# A helical minibinder against the helix and strand face of UspA

A phenylalanine projected from a helix of the target, the universal stress protein UspA from a Clostridiales bacterium, with charged side chains around it and a strand alongside. An 88-residue minibinder lay against this surface through its second and third helices. All structures and binding effects described here were computed, not measured.

Target sequence: MGKSHNVLICVTRQRSCERLIRVGYERSKLSGGKPYVIHVAPIGENFLGNPKEGEALDYLFDISKQVGAEMTVLRSDEVVEVLSSFSEKHGIGIMVLGEPPKSQHKSNIIERLKRKLKDVEFIVVPA

Starting binder: MSKKRRRRKKLLRMMERRAERMKKLLKRKAKGANPEDVLEFNNLINMLDNFIEQFKEYVKKGKAIPKDFIQDFLFFMRRALKLVKSSQ

Predicted starting complex, target first:
């Protein structure tokens, strides 16, 4: 299994999970790499933006099982650092993320990730 | 060592022991499980490790472990127990 073929699927809201996971899973089939699902929730916020956090976590476990992806859930305000460290640890070569709303593009998380992870291909899925 | 710091270290050790016991159960059940279940057992093992590492960082810095991190840990412990029981 080549390091550059593994796919990291970065989910944020439950509504967009299906689309992101579909894109990432299909890409992992093409690359032959292992799929990973990660959700980094800001401290103090609900998992996947769902006030019923047990349902959100059960949903993530179910998706992991459906696509055969290792699943990781963390609370952190240091999203770039978490995703960068995870990517290096697991040899991620392809990162799938959702496009942030245009009103929030100034966070530049994707640009920060690209600077840190120059050998990683980024797939930004439209809202 | 302050009384607060001593309480935090005691809590951490208790959670570590509980997590280690659960991980042993999960690993035992995973040995005979089909691939889908092995993935779920491994996900739970990794999550428990992640929680313990985060708790260690809070205690190392002299900070209280946030209440919602403790609730997350307990949720994953309950899910792990349910899975271990249902896979018998």
């Amino acid at each position: 299994m080549g390091k550059s073929h593994n796919v990291l699927i970065c989910v944020t809201r439950q509504r967009s999970c299906e689309r992101l996971i579909r894109v990432g899973y299909e890409r992992s089939k093409l690359s032959g790499g292992k799929p990973y699902v990660i959700h980094v929730a800001p401290i103090g916020e609900n998992f996947l933006g769902n006030p019923k956090e047990g349902e959100a976590l059960d949903y993530l476990f179910d998706i992991s099982k459906q696509v055969g992806a290792e699943m990781t859930v963390l609370r952190s305000d240091e999203v770039v650092e978490v995703l960068s460290s995870f990517s290096e640890k697991h040899g991620i070569g392809i990162m799938v993320l959702g496009e942030p709303p245009k009103s929030q593009h100034k966070s530049n998380i994707i640009e920060r990730l690209k600077r840190k992870l120059k050998d990683v291909e980024f797939i930004v899925v439209p809202a | 060592m302050s009384k607060k710091r001593r309480r935090r270290k005691k809590l951490l050790r208790m959670m570590e022991r509980r997590a280690e016991r659960m991980k042993k159960l999960l690993k035992r059940k995973a040995k005979g499980a089909n691939p889908e279940d092995v993935l779920e057992f491994n996900n739970l093992i990794n999550m428990l490790d992640n929680f313990i590492e985060q708790f260690k960082e809070y205690v190392k810095k002299g900070k209280a472990i946030p209440k919602d991190f403790i609730q997350d840990f307990l949720f994953f412990m309950r899910r792990a127990l349910k899975l271990v029981k249902s896979s018998q």

Each mutant was made from the template, meaning the best design up to that point, and compared with it.

## Helix 2 along the target strand

Swapping in N43->R left a weaker predicted binder. The asparagine had hydrogen-bonded to target S64 and the M71 backbone, whereas arginine lay against F61 and K65 without those bonds. Binder L39 also left the target's G68 and A69, which may have added to the cost.

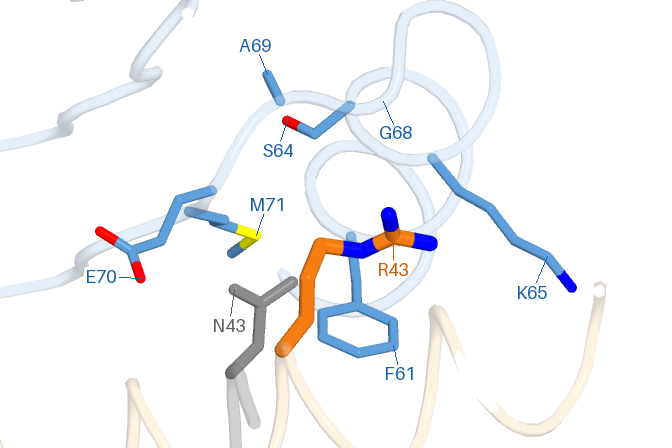
N43->R, with the old side chain gray, the new one orange, and target residues including F61, S64 and M71 blue. In every panel, a dashed line is a polar contact in that particular model; the discussion ignores those that don't recur across predictions.

For E36->M, L44->M and N50->Y together, predicted binding went sharply down. Binder L44 had rested on target F61, while E36 and N50 only grazed the target. The mutant had no reliable pose, so contacts could not explain the loss.

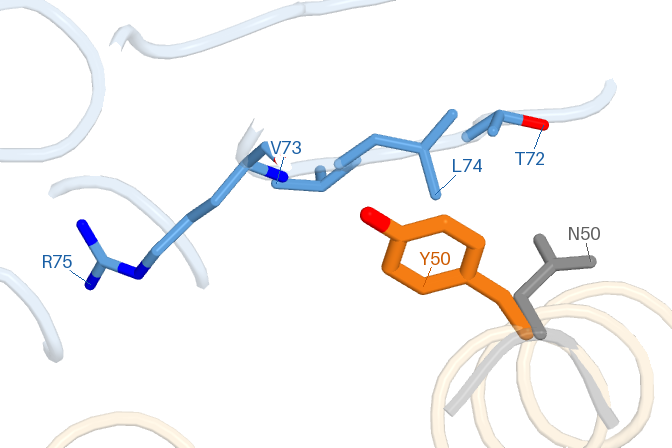
N50->Y, with the mutant laid onto the earlier pose near target T72, V73, L74 and R75.

The mutant combining E40->D, M47->I and N50->Y was predicted to bind far better, and became the template. In a shifted pose, binder D40 formed a salt bridge with target K65, and I47 moved from target T72 and V73 to F61 and M71. Binder Y50 reached target F47, L57 and V73 and hydrogen-bonded to R75. Better hydrophobic cover and charge pairing plausibly both helped, but no substitution was isolated.

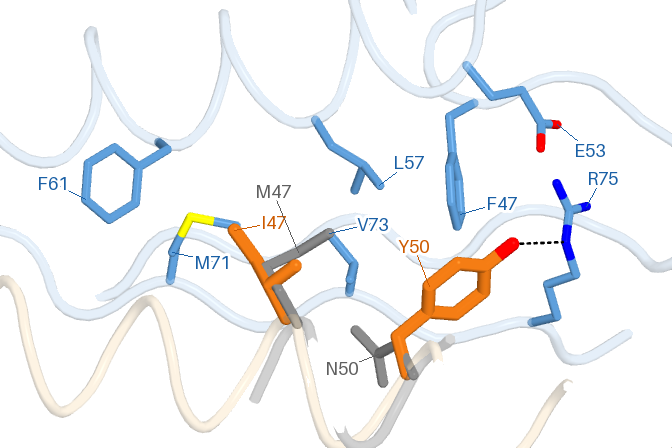
N50->Y and M47->I, with the old binder laid onto the new pose near target F47, L57, F61, M71 and V73.

N43->E badly hurt modelled binding, leaving no trustworthy pose. The asparagine had been hydrogen-bonding to the backbone of target A69 and M71. Glutamate cannot donate to backbone carbonyls, a likely reason for the loss.

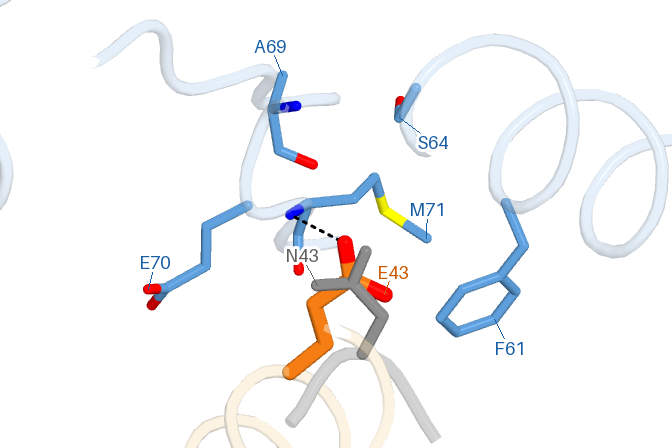
N43->E beside target F61, A69, E70 and M71.

## Around the target helix

Putting in R79->K on helix 3 gave a stronger predicted binder, and it was carried forward. Arginine had paired with target D58 and D62, while lysine kept just the D58 bridge and the contact with F61. Binder Y50 also lost its hold on target R75, so the contacts offered no clear reason for the gain.

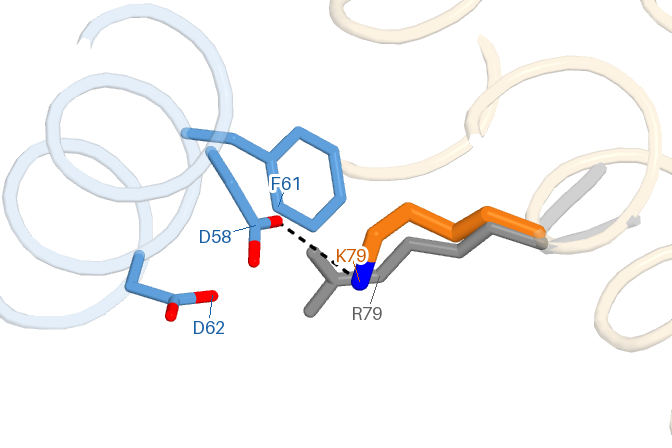
R79->K beside target D58, F61 and D62.

With N43->V, Y50->W and K79->L, expected binding fell steeply. The binder moved to another surface, its valine on target E26 and R27, its tryptophan on R22 and its leucine on P126. Losing the backbone bonds and the D58 bridge may have released it, though the three effects could not be separated.

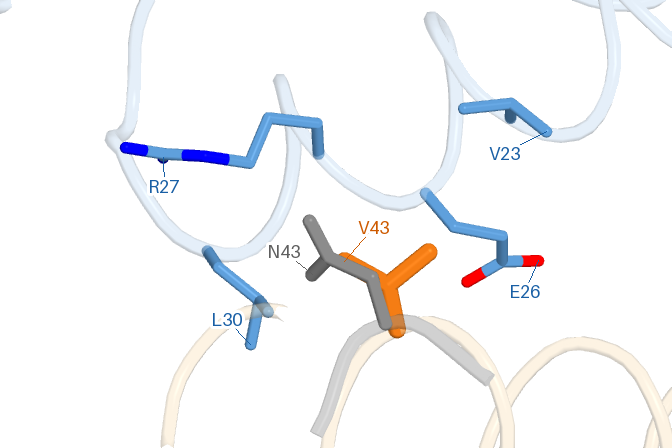
N43->V, with the old binder laid onto the new pose near target V23, E26, R27 and L30.

The F51->Y mutant was judged about equal to the template in predicted binding and was not kept. Either ring rested on target L57, and the hydroxyl found no new partner.

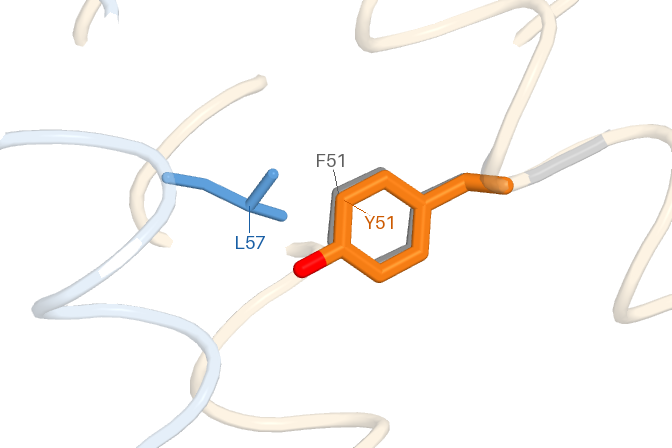
F51->Y beside target L57.

N43->R, tried on this newer template, helped predicted binding and was retained. Arginine gave up the bond to the target's M71 backbone, kept one to A69, and lay along F61, S64, K65 and M71. Binder N46 moved its backbone partner from target M71 to V73. The same substitution had hurt the starting design, so its value apparently depended on the intervening substitutions and the shifted pose.

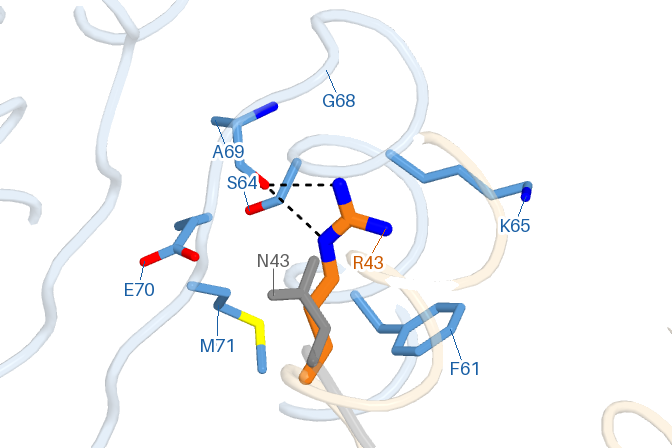
N43->R among target F61, S64, K65, A69 and M71.

Introducing K79->G left a far weaker binder in the prediction. The salt bridge to target D58 and the contact with F61 both vanished. Glycine's flexibility may also have loosened helix 3.

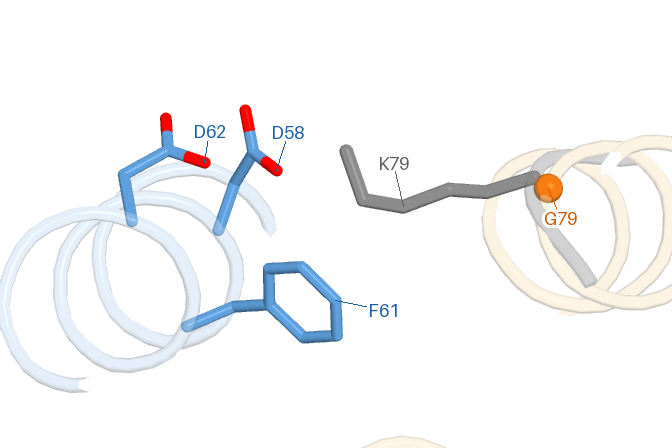
K79->G opposite target D58, F61 and D62.

For L44->M, computed binding stayed about level, and the template kept its leucine. Both side chains lay on target F61, and an added contact between binder L83 and that ring brought no evident benefit.

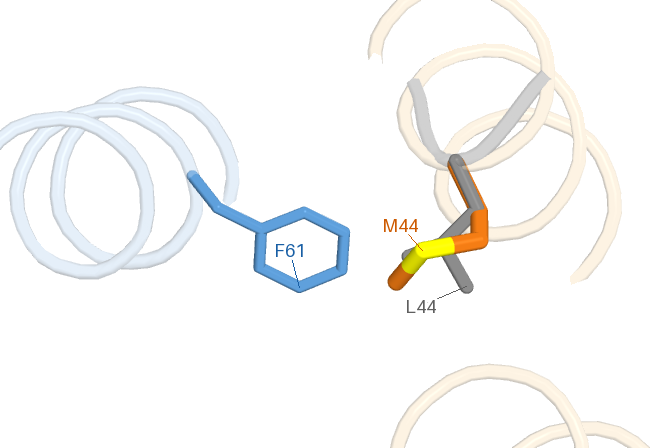
L44->M beside target F61.

## The target loops at either side

The L39->I mutant was judged worse in predicted binding. Leucine had touched target G68 and E70, but isoleucine reached only E70. Further along helix 2, Y50 lost target V73, L74 and R75, suggesting that branching near the backbone disturbed how the helix sat.

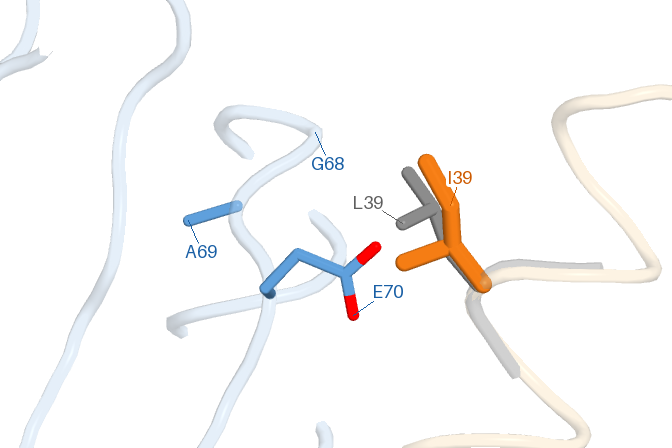
L39->I beside target G68, A69 and E70.

Y50->I neither clearly helped nor hurt modelled binding, so tyrosine stayed. Isoleucine still met target F47 and V73 but gave up L57, L74 and the hydrogen bond to R75. Hydrophobic cover of F47 and V73 therefore seemed more important than the ring or its hydroxyl.

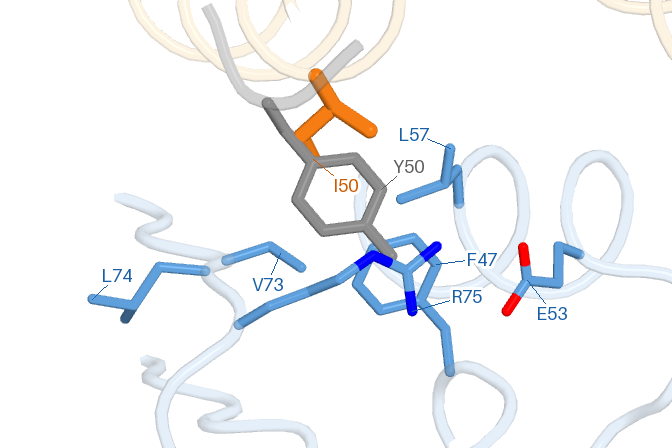
Y50->I near target F47, L57, V73, L74 and R75.

Swapping in L39->M gave a binder predicted to be about as good, and the template was unchanged. Methionine kept target E70 and exchanged G68 for A69. Like leucine, it is unbranched at the beta carbon, which may have let it stay against the loop.

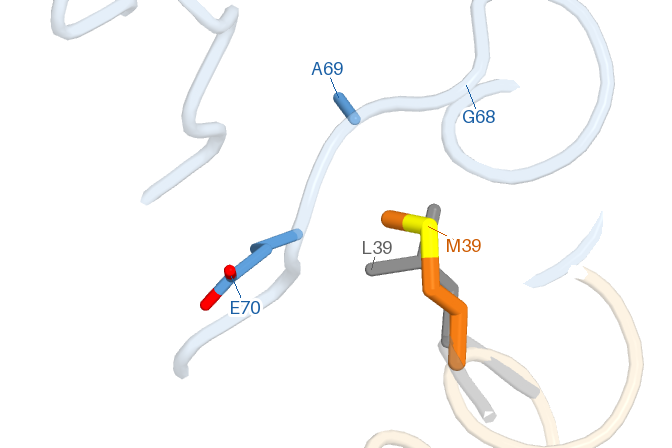
L39->M beside target G68, A69 and E70.

## Across both binder helices

For R43->A, K79->R and L83->V together, predicted binding dropped sharply. Alanine retained only target F61, losing S64, K65, M71 and the A69 backbone bond. Binder R79 again bridged target D58 and D62, and V83 lost leucine's glancing touch on F61. The shortened side chain at 43 was a plausible cause, but it was not isolated, and arginine at 79 had already fared worse than lysine.

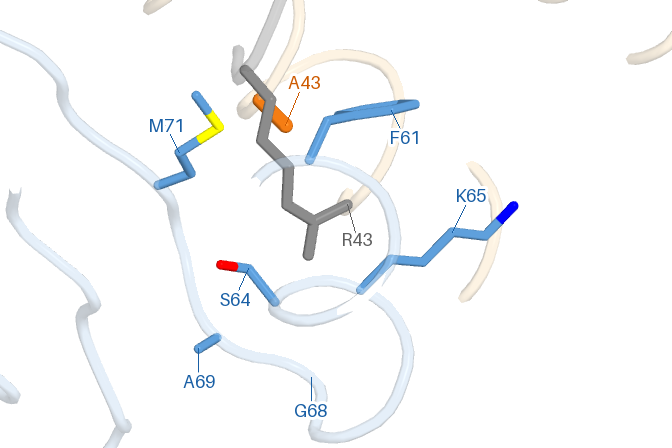
R43->A near target F61, S64, K65, A69 and M71.

The mutant carrying E36->M, R43->L and F76->Y was judged far worse in computed binding. Binder position 36 made no lasting contact with either side chain. Leucine lay against target F61, K65, E70 and M71 but could not bond to the A69 backbone, while the tyrosine gained hydrogen bonds to target D58. Binder N46 also lost its hold on target T72 and V73. No single substitution could be blamed.

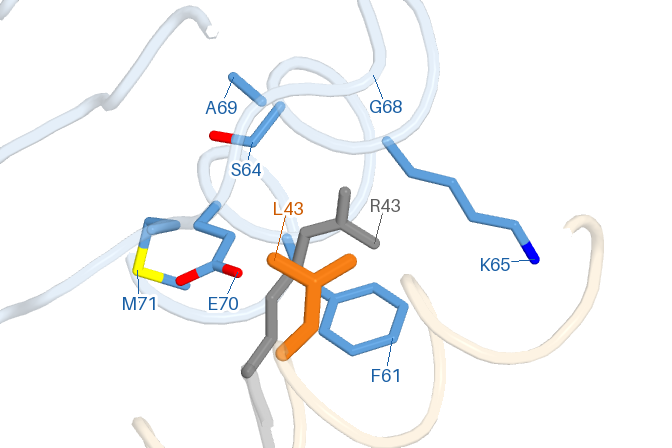
R43->L among target F61, K65, A69, E70 and M71.

F76->Y alone severely hurt predicted binding, and no dependable pose emerged. The phenylalanine had sat against target L57 and D58, perhaps too snugly to admit a hydroxyl. This substitution could thus have been enough to spoil the preceding mutant, despite its new hydrogen bonds.

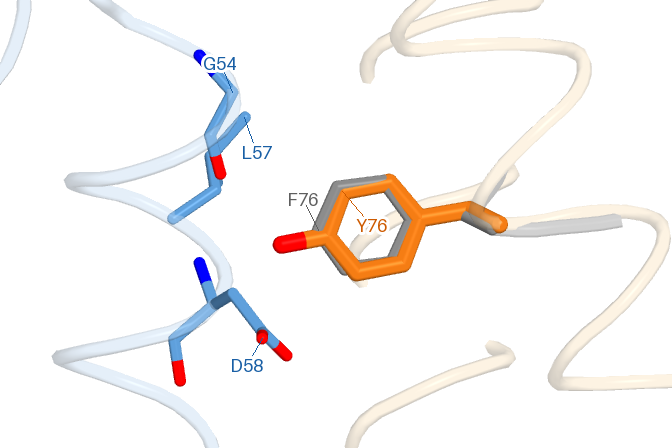
F76->Y, with the mutant laid onto the earlier pose near target G54, L57 and D58.

Introducing Y50->K left a much weaker predicted binder. Lysine abandoned the target's hydrophobic patch around F47 and V73 to pair with E70, touch T72 and hydrogen-bond to H90. The pose shifted, pulling binder L39 off target G68 and E70. Since isoleucine had been tolerated here, the charge was the likelier problem than the missing ring.

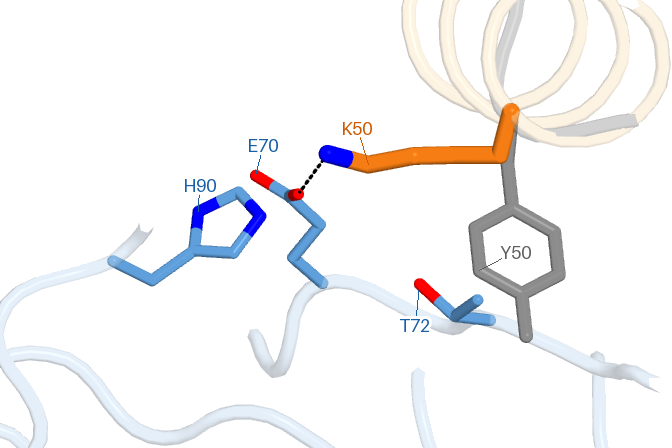
Y50->K, with the old binder laid onto the new pose near target E70, T72 and H90.

## The interface as a whole

The best design carried E40->D, N43->R, M47->I, N50->Y and R79->K. It was predicted to bind far better than the starting design, with a confidently modelled interface.

Final binder: MSKKRRRRKKLLRMMERRAERMKKLLKRKAKGANPEDVLDFNRLINILDYFIEQFKEYVKKGKAIPKDFIQDFLFFMRKALKLVKSSQ

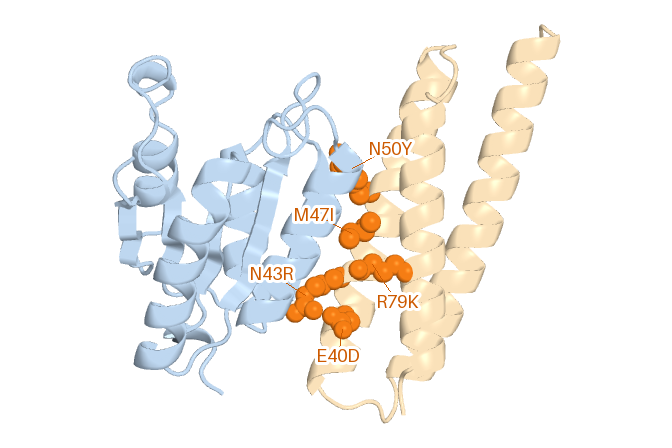
The final complex, with the target pale blue, the binder pale orange and side chains that differ from the start as orange spheres.

The predictions favored a binder that surrounded target F61 and covered the neighboring F47, L57 and V73. Binder L44 and I47 supplied hydrophobic contact with F61, and F51 and F76 with L57. Position 50 needed a hydrophobic surface, which either tyrosine or isoleucine provided. On the flanks, binder D40 paired with target K65 and binder K79 with target D58, although D40 and I47 were never tested alone.

At binder position 43, the models preferred a hydrogen-bond donor able to reach the target backbone, with arginine overtaking asparagine only in the later template. They tolerated methionine at 39 or 44 and tyrosine at 51. They disfavored isoleucine at 39, and much more strongly glutamate at 43, lysine at 50, tyrosine at 76 and glycine at 79.